Interviewer: A phenylalanine sits among lysines and arginines on one face of our target, an HTH cro/C1-type domain-containing protein from Odoribacteraceae. We begin with an 89-residue minibinder.

The target sequence: MRTETDLYVIEKVKEIRIKQGFTQEALSFALNKTRNFINVREAGPKKYNVEHLNQIAKILKCSARDFLPEKPI

The starting binder: HHHHNSRTDRILRIILIILRPLRRIIAFLLRIVDPGSRLARILREAKDRVDNAQYKIVYDLYGPLAAAAQYPDGDGEEDEEVAAALAAQ

A model of the two together, with the target as the first chain:
Amino acid sequence: MRTETDLYVIEKVKEIRIKQGFTQEALSFALNKTRNFINVREAGPKKYNVEHLNQIAKILKCSARDFLPEKPI
Amino acid sequence: HHHHNSRTDRILRIILIILRPLRRIIAFLLRIVDPGSRLARILREAKDRVDNAQYKIVYDLYGPLAAAAQYPDGDGEEDEEVAAALAAQ
């Protein structure tokens, strides 16, 4: 079950993904996943774990810290 | 899982059928337009919206297990464990 924090992270990843010009499918393939890896998190029930965020940050050329809220929520 | 009436289910099935060729057309156009163009940005957003709609419609019509089966995410251990189990047979 996704928490408020999980949804915040998903939205931040989406924001930066779009800014960097990636479709959901393109980012999914860059992670060596199926075309739906990003899609089932943005639209569906899944969430990112910490290692996912690390690998996404490498591809999007940002820090995994950029996906987290500054203060607890 | 959602309870739908039969008209809603028919409409969702029709949309799902239309989304397949639409996705292919958008994907093709993205291969030939300038990636930095405004048109490319619109097409990327459109493709994501189609992918989200396909997932959500299957989820609504057939439930979360069917959606996961039709649109697997390829996330590591589950896929690797299934592949390893099949290879062991």
């Amino acid at each position: 079950m996704r928490t408020e924090t999980d949804l915040y992270v998903i939205e931040k990843v989406k924001e930066i993904r779009i800014k960097q010009g990636f479709t959901q499918e393109a980012l999914s393939f860059a992670l060596n996943k199926t075309r739906n890896f990003i899609n089932v998190r943005e639209a569906g029930p899944k969430k990112y774990n910490v290692e996912h965020l690390n690998q996404i940050a490498k591809i999007l050329k940002c820090s995994a810290r950029d996906f987290l809220p500054e203060k607890p929520i | 899982h959602h309870h739908h009436n039969s008209r809603t289910d028919r409409i969702l099935r029709i949309i799902l059928i239309i989304l397949r060729p639409l996705r292919r057309i958008i994907a093709f156009l993205l291969r030939i337009v300038d990636p930095g163009s405004r048109l490319a940005r619109i097409l990327r957003e459109a493709k994501d919206r189609v992918d989200n709609a396909q997932y959500k419609i299957v989820y609504d019509l057939y439930g979360p297990l069917a959606a996961a089966a039709q649109y697997p995410d390829g996330d590591g251990e589950e896929d690797e464990e299934v592949a390893a189990a099949l290879a062991a047979q």

How do they meet?

Designer: Nothing here is measured; every structure and effect is a prediction. The binder's second helix runs past target T23, Q24 and V40, while a binder loop covers that phenylalanine, F37, and the basic residues around it. Each mutant is built on the best design so far, the reference, and compared with it.

Interviewer: Is the K47L/A66E/E81D mutant a better binder than the starting design?

Designer: Yes, it is predicted to be better, and it becomes the reference. In helix 2, K47 gives up a salt bridge to target E25, and leucine rests against target T23 instead. Covering threonine's methyl group may be worth more than that charge pair, but three mutations share the credit. Binder position 66 stays clear of the target, and D81 only grazes target P45.

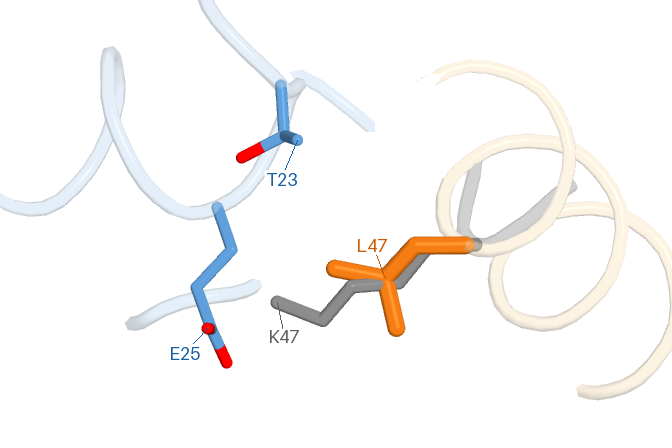
K47L beside target T23 and E25, with the old side chain gray, the new one orange and target residues blue. Only one of the repeated predictions is pictured each time, with dashes for its possible hydrogen bonds; the description keeps to bonds found in a majority of the models.

Interviewer: Does Y55F/E80M improve binding?

Designer: No, it makes predicted binding worse. Y55, in helix 2, lies across target V40, A43, G44 and P45; phenylalanine, lacking the hydroxyl, keeps only V40 and P45. In helix 4, methionine loses E80's hydrogen bond to the backbone of target M1. Either loss could matter.

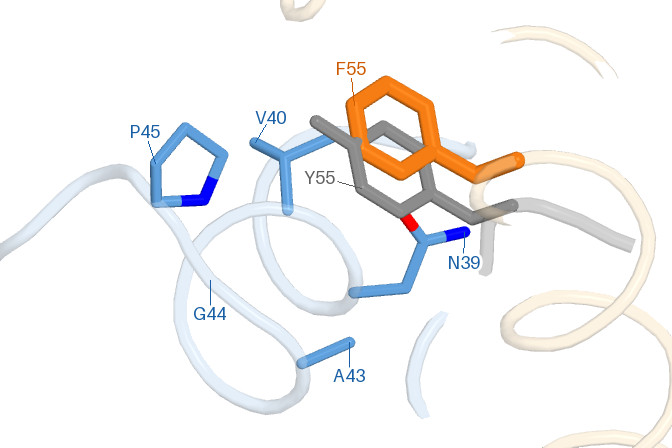
Y55F with target V40, A43, G44 and P45.

Interviewer: What would you expect D48G/E77M to do to binding strength?

Designer: Probably weaken it greatly; the mutant has no reliable docked position. D48, in helix 2, normally pairs with target R17, hydrogen-bonds to the Q24 backbone and nestles against T23 and Q24. Glycine has no side chain for this and tends to loosen helices. Loop residue E77 binds target K46 through its backbone, so I suspect D48G more.

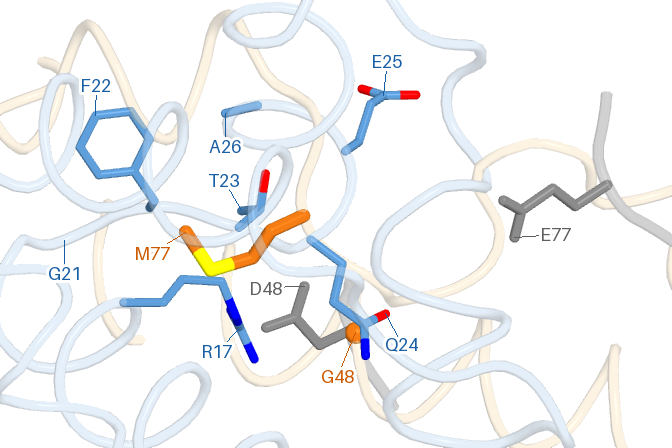
D48G/E77M overlaid on the reference pose, near target R17, T23 and Q24.

Interviewer: Is R23M/Y55I/D73E harmful or helpful to the complex?

Designer: Very harmful in the prediction, which leaves the binder's placement uncertain. Methionine cannot make the salt bridge from R23, in helix 1, to target E25, and isoleucine replaces Y55's flat ring. Loop residue D73 touches target F37 and pairs with R41 and K46; glutamate keeps the charge but may overreach. The blame cannot be divided.

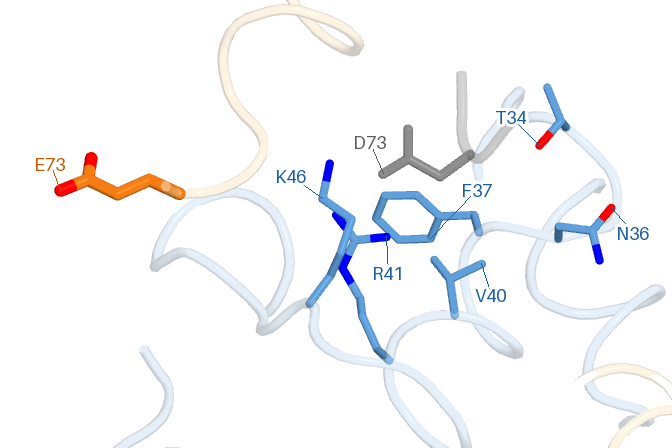
D73E overlaid on the reference pose, with target F37, R41 and K46.

Interviewer: Is R44K/D79E a better binder than the reference?

Designer: No, it is predicted to be far poorer, with no trustworthy arrangement, although both charges are preserved. R44, in helix 2, hydrogen-bonds to the backbone of target G21 and lies against G21 and T23. Lysine may be a poor substitute for that broad guanidinium group. D79E also lengthens a loop residue resting on target K46.

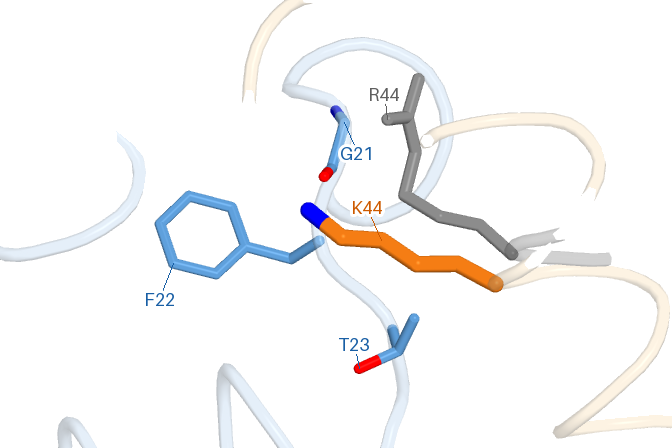
R44K overlaid on the reference pose, beside target G21, F22 and T23.

Interviewer: Does R23K/D48E/K56Y improve binding?

Designer: No, computed binding is much worse, and docking is unresolved. The mutations alter the side chains that reach target E25 and R17, and put a bulky ring where K56, in helix 2, meets target A43. Keeping the charges at 23 and 48 is not enough in this combination.

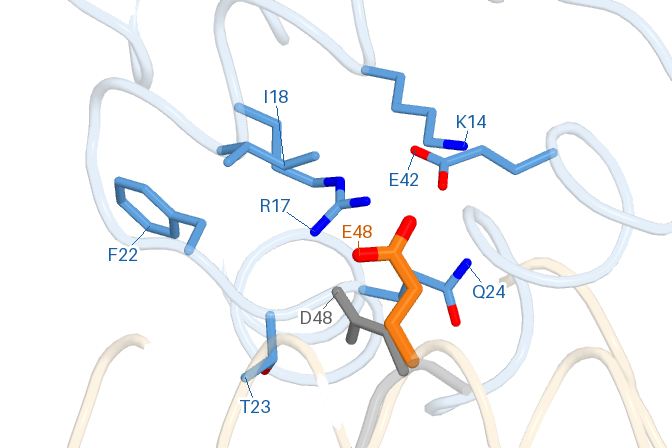
D48E overlaid on the reference pose, near target R17, T23 and Q24.

Interviewer: What should R24A/Q70E do to binding strength, if anything?

Designer: Probably strengthen it, so both mutations join the reference. These binder positions, in helices 1 and 3, make no lasting target contact before or after, so contacts don't explain the gain. Alanine favors helices, and a more negative binder might suit this basic site, but those are guesses.

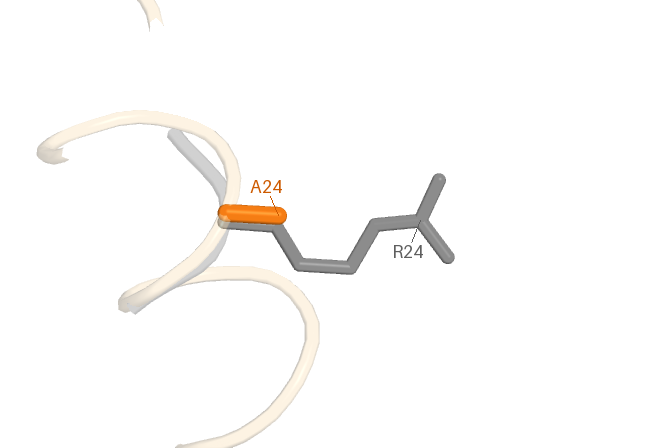
R24A, with no target residue close enough to show.

Interviewer: Is Y55W/D73R harmful or helpful?

Designer: Strongly harmful by prediction, with no dependable model of the complex. Arginine puts positive charge where D73 pairs with target R41 and K46, presumably turning attraction into repulsion. Tryptophan may also fit poorly on Y55's patch around target V40 and P45.

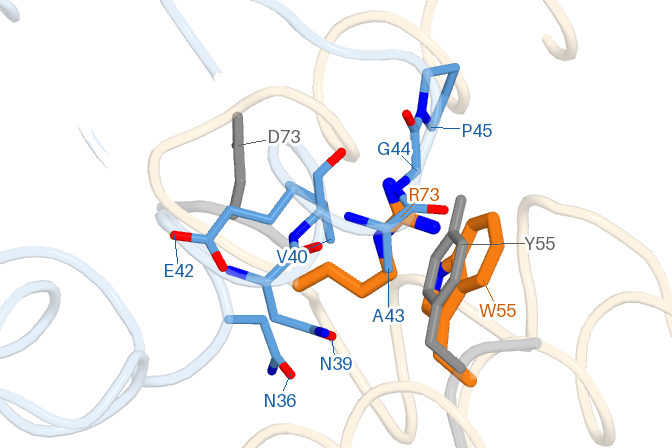
Y55W/D73R overlaid on the reference pose, near target N36, V40 and P45.

Interviewer: Is the D9A/V58F version a better binder?

Designer: Yes, the prediction favors it, and it is the new reference. Neither position, in binder helices 1 and 2, holds a contact with the target in either form. Elsewhere, binder P72 gains a backbone hydrogen bond to target N36, while D73 leaves target V40. An indirect effect through the binder's fold is plausible but unproven.

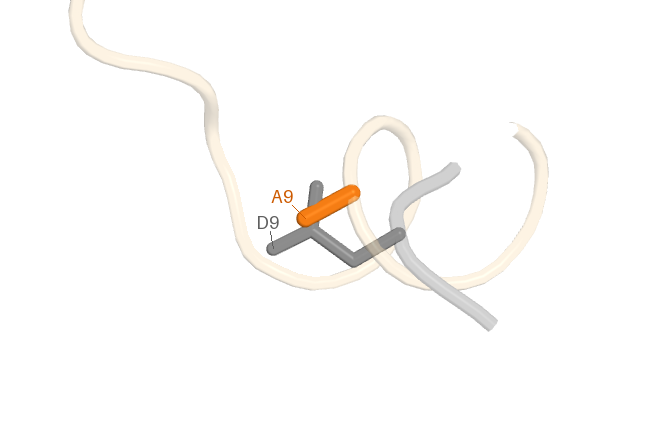
D9A, with no target residue within drawing distance.

Interviewer: Does Y71S/D73Y improve binding?

Designer: No, modelled binding is far worse, and the binder shifts. Y71 rests on target N36 in the reference, whereas serine just brushes target K46. Tyrosine at 73 abandons the salt bridges to target R41 and K46 and moves to target K47, Y48 and N49. Binder N52, Y55 and K56 all leave target A43. The new contacts apparently cannot compensate.

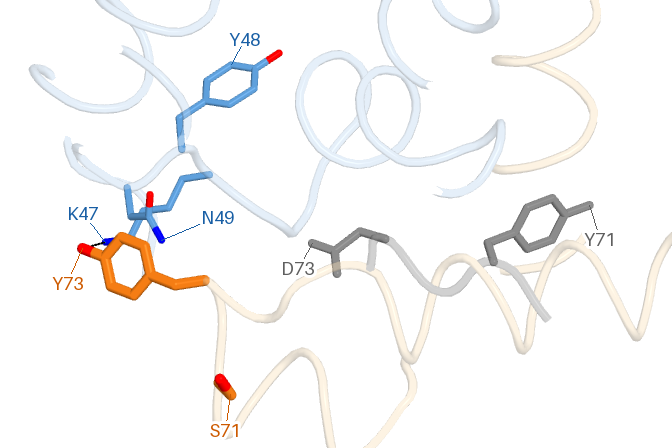
Y71S/D73Y with target K47, Y48 and N49, the reference overlaid on the mutant's pose.

Interviewer: What do you expect from D48P/D73F?

Designer: Probably much weaker binding; no convincing pose emerges. The mutant removes the carboxylates that meet target R17 on one side and R41 and K46 on the other. Proline is also likely to disrupt helix 2.

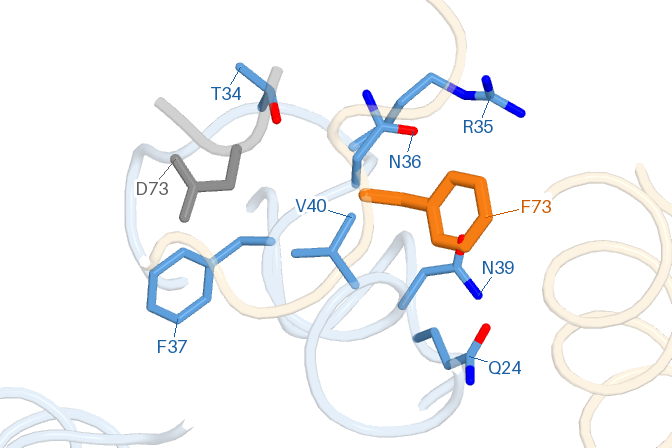
D73F overlaid on the reference pose, near target T34, N36 and F37.

Interviewer: Is R23W/D51Q harmful or helpful?

Designer: Very harmful, as computed. Tryptophan removes R23's unfavorable closeness to target R35, but also its salt bridge to E25, and hardly reaches either. In helix 2, D51 trades its salt bridge with R35 for glutamine's hydrogen bond to that residue's backbone and contact with target N39. Binder D75 picks up target R41, yet losing both original pairs seems to outweigh that.

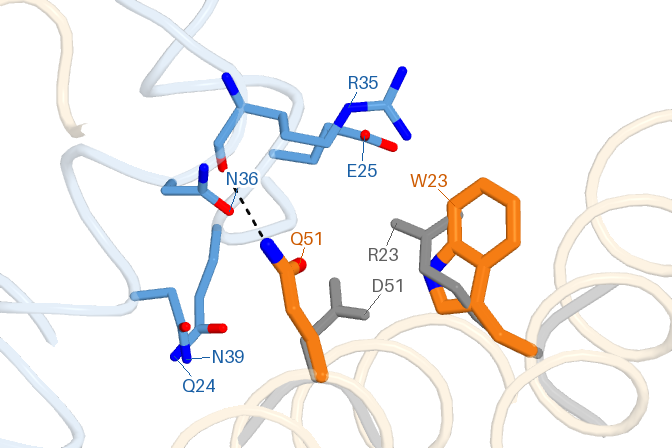
R23W/D51Q with target E25, R35 and N39.

Interviewer: Is D73F/E80M a better binder than the reference?

Designer: No, a far poorer one in the prediction. One might expect phenylalanine to stack on target F37, but it finds no stable contact, and M80 lets go of target M1. The loop rearranges: binder P72 loses its bonds to target T34 and N36, and D75 switches from target K33 to R41. This suggests D73 helps hold the loop in place.

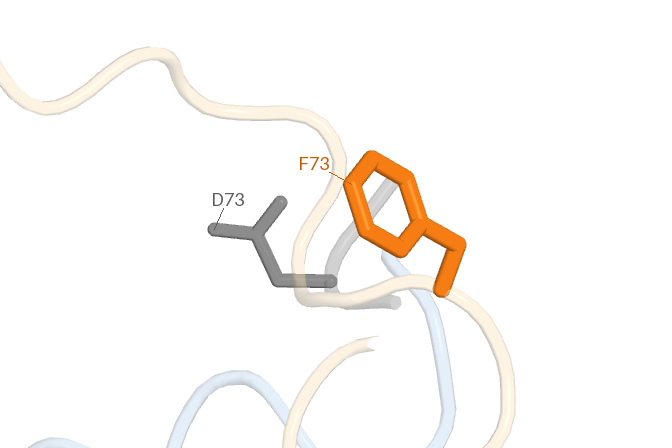
D73F with the reference overlaid on the mutant's pose, and no target residue near enough to draw.

Interviewer: Does D48E/D79S improve binding?

Designer: No, predicted binding falls sharply. Serine still touches target K46, as D79 does. E48 keeps the R17 salt bridge and the Q24 backbone bond, but leaves T23 and approaches the like charge of target E42. Binder R44 loses target G21, and L47 loses T23. The extra methylene seems to unseat this stretch of helix.

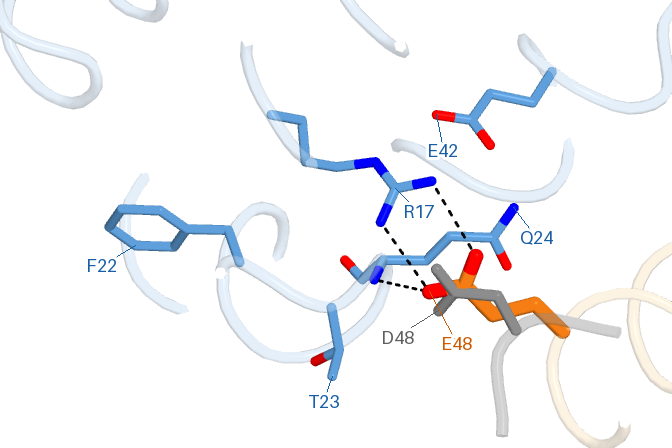
D48E among target R17, T23, Q24 and E42.

Interviewer: What might Y55L/E80I do to binding strength?

Designer: Probably weaken it. Leucine keeps target V40 and A43 and adds N39, but misses G44 and P45, although binder Y59 now reaches P45. Isoleucine drops E80's contact with target M1. As with Y55F/E80M, both positions change, so I cannot separate their costs.

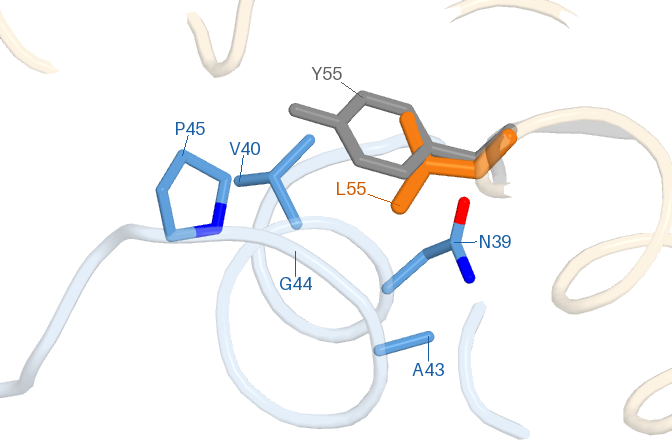
Y55L with target N39, V40, A43, G44 and P45.

Interviewer: Is D48E/P72A harmful or helpful?

Designer: Very harmful, the model says. Alanine preserves P72's backbone bonds to target T34 and N36. E48 again pairs with target R17 but nears E42, and this time loses the Q24 backbone bond as well as T23. Binder R44 and L47 slip as before. The same disturbance with a different companion mutation points toward D48E.

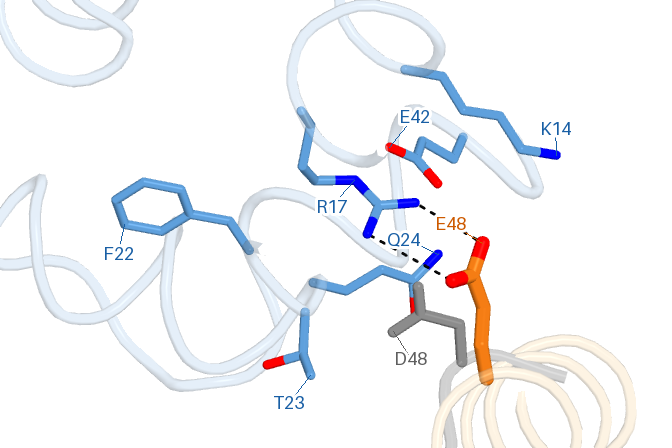
D48E beside target R17, Q24 and E42.

Interviewer: Which design comes out best overall?

Designer: The one carrying D9A/R24A/K47L/V58F/A66E/Q70E/E81D. It is predicted to bind far better than the start, with a confidently modelled interface.

Its sequence: HHHHNSRTARILRIILIILRPLRAIIAFLLRIVDPGSRLARILREALDRVDNAQYKIFYDLYGPLEAAAEYPDGDGEEDEDVAAALAAQ

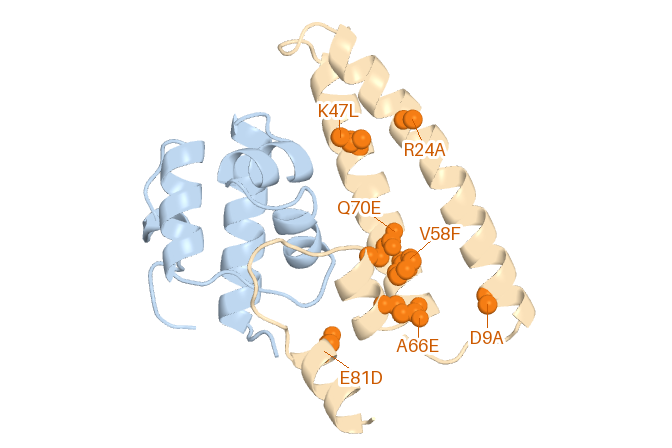
The final complex, with the target pale blue, the binder pale orange and side chains that differ from the start as orange spheres.

Interviewer: So what does this target want from a binder?

Designer: The predictions favor short acidic side chains at its basic residues: binder D48 against R17, D51 against R35, D73 between R41 and K46, and D75 near K33 and H52, with the last two also covering F37. They favor binder arginines at 23, for target E25, and at 44, for the G21 backbone. Binder L47 covers target T23, N52 hydrogen-bonds to Q24 and N39, Y55 spans the V40 to P45 patch, and E80 reaches M1.

They argue against lengthening or removing D48, putting aromatic or positive side chains at 73, and trading away Y55. Even charge-preserving swaps at the interface fare badly, while the gains come mostly with mutations away from it or at its edge. Since every mutant combines mutations, each single-position preference remains an inference.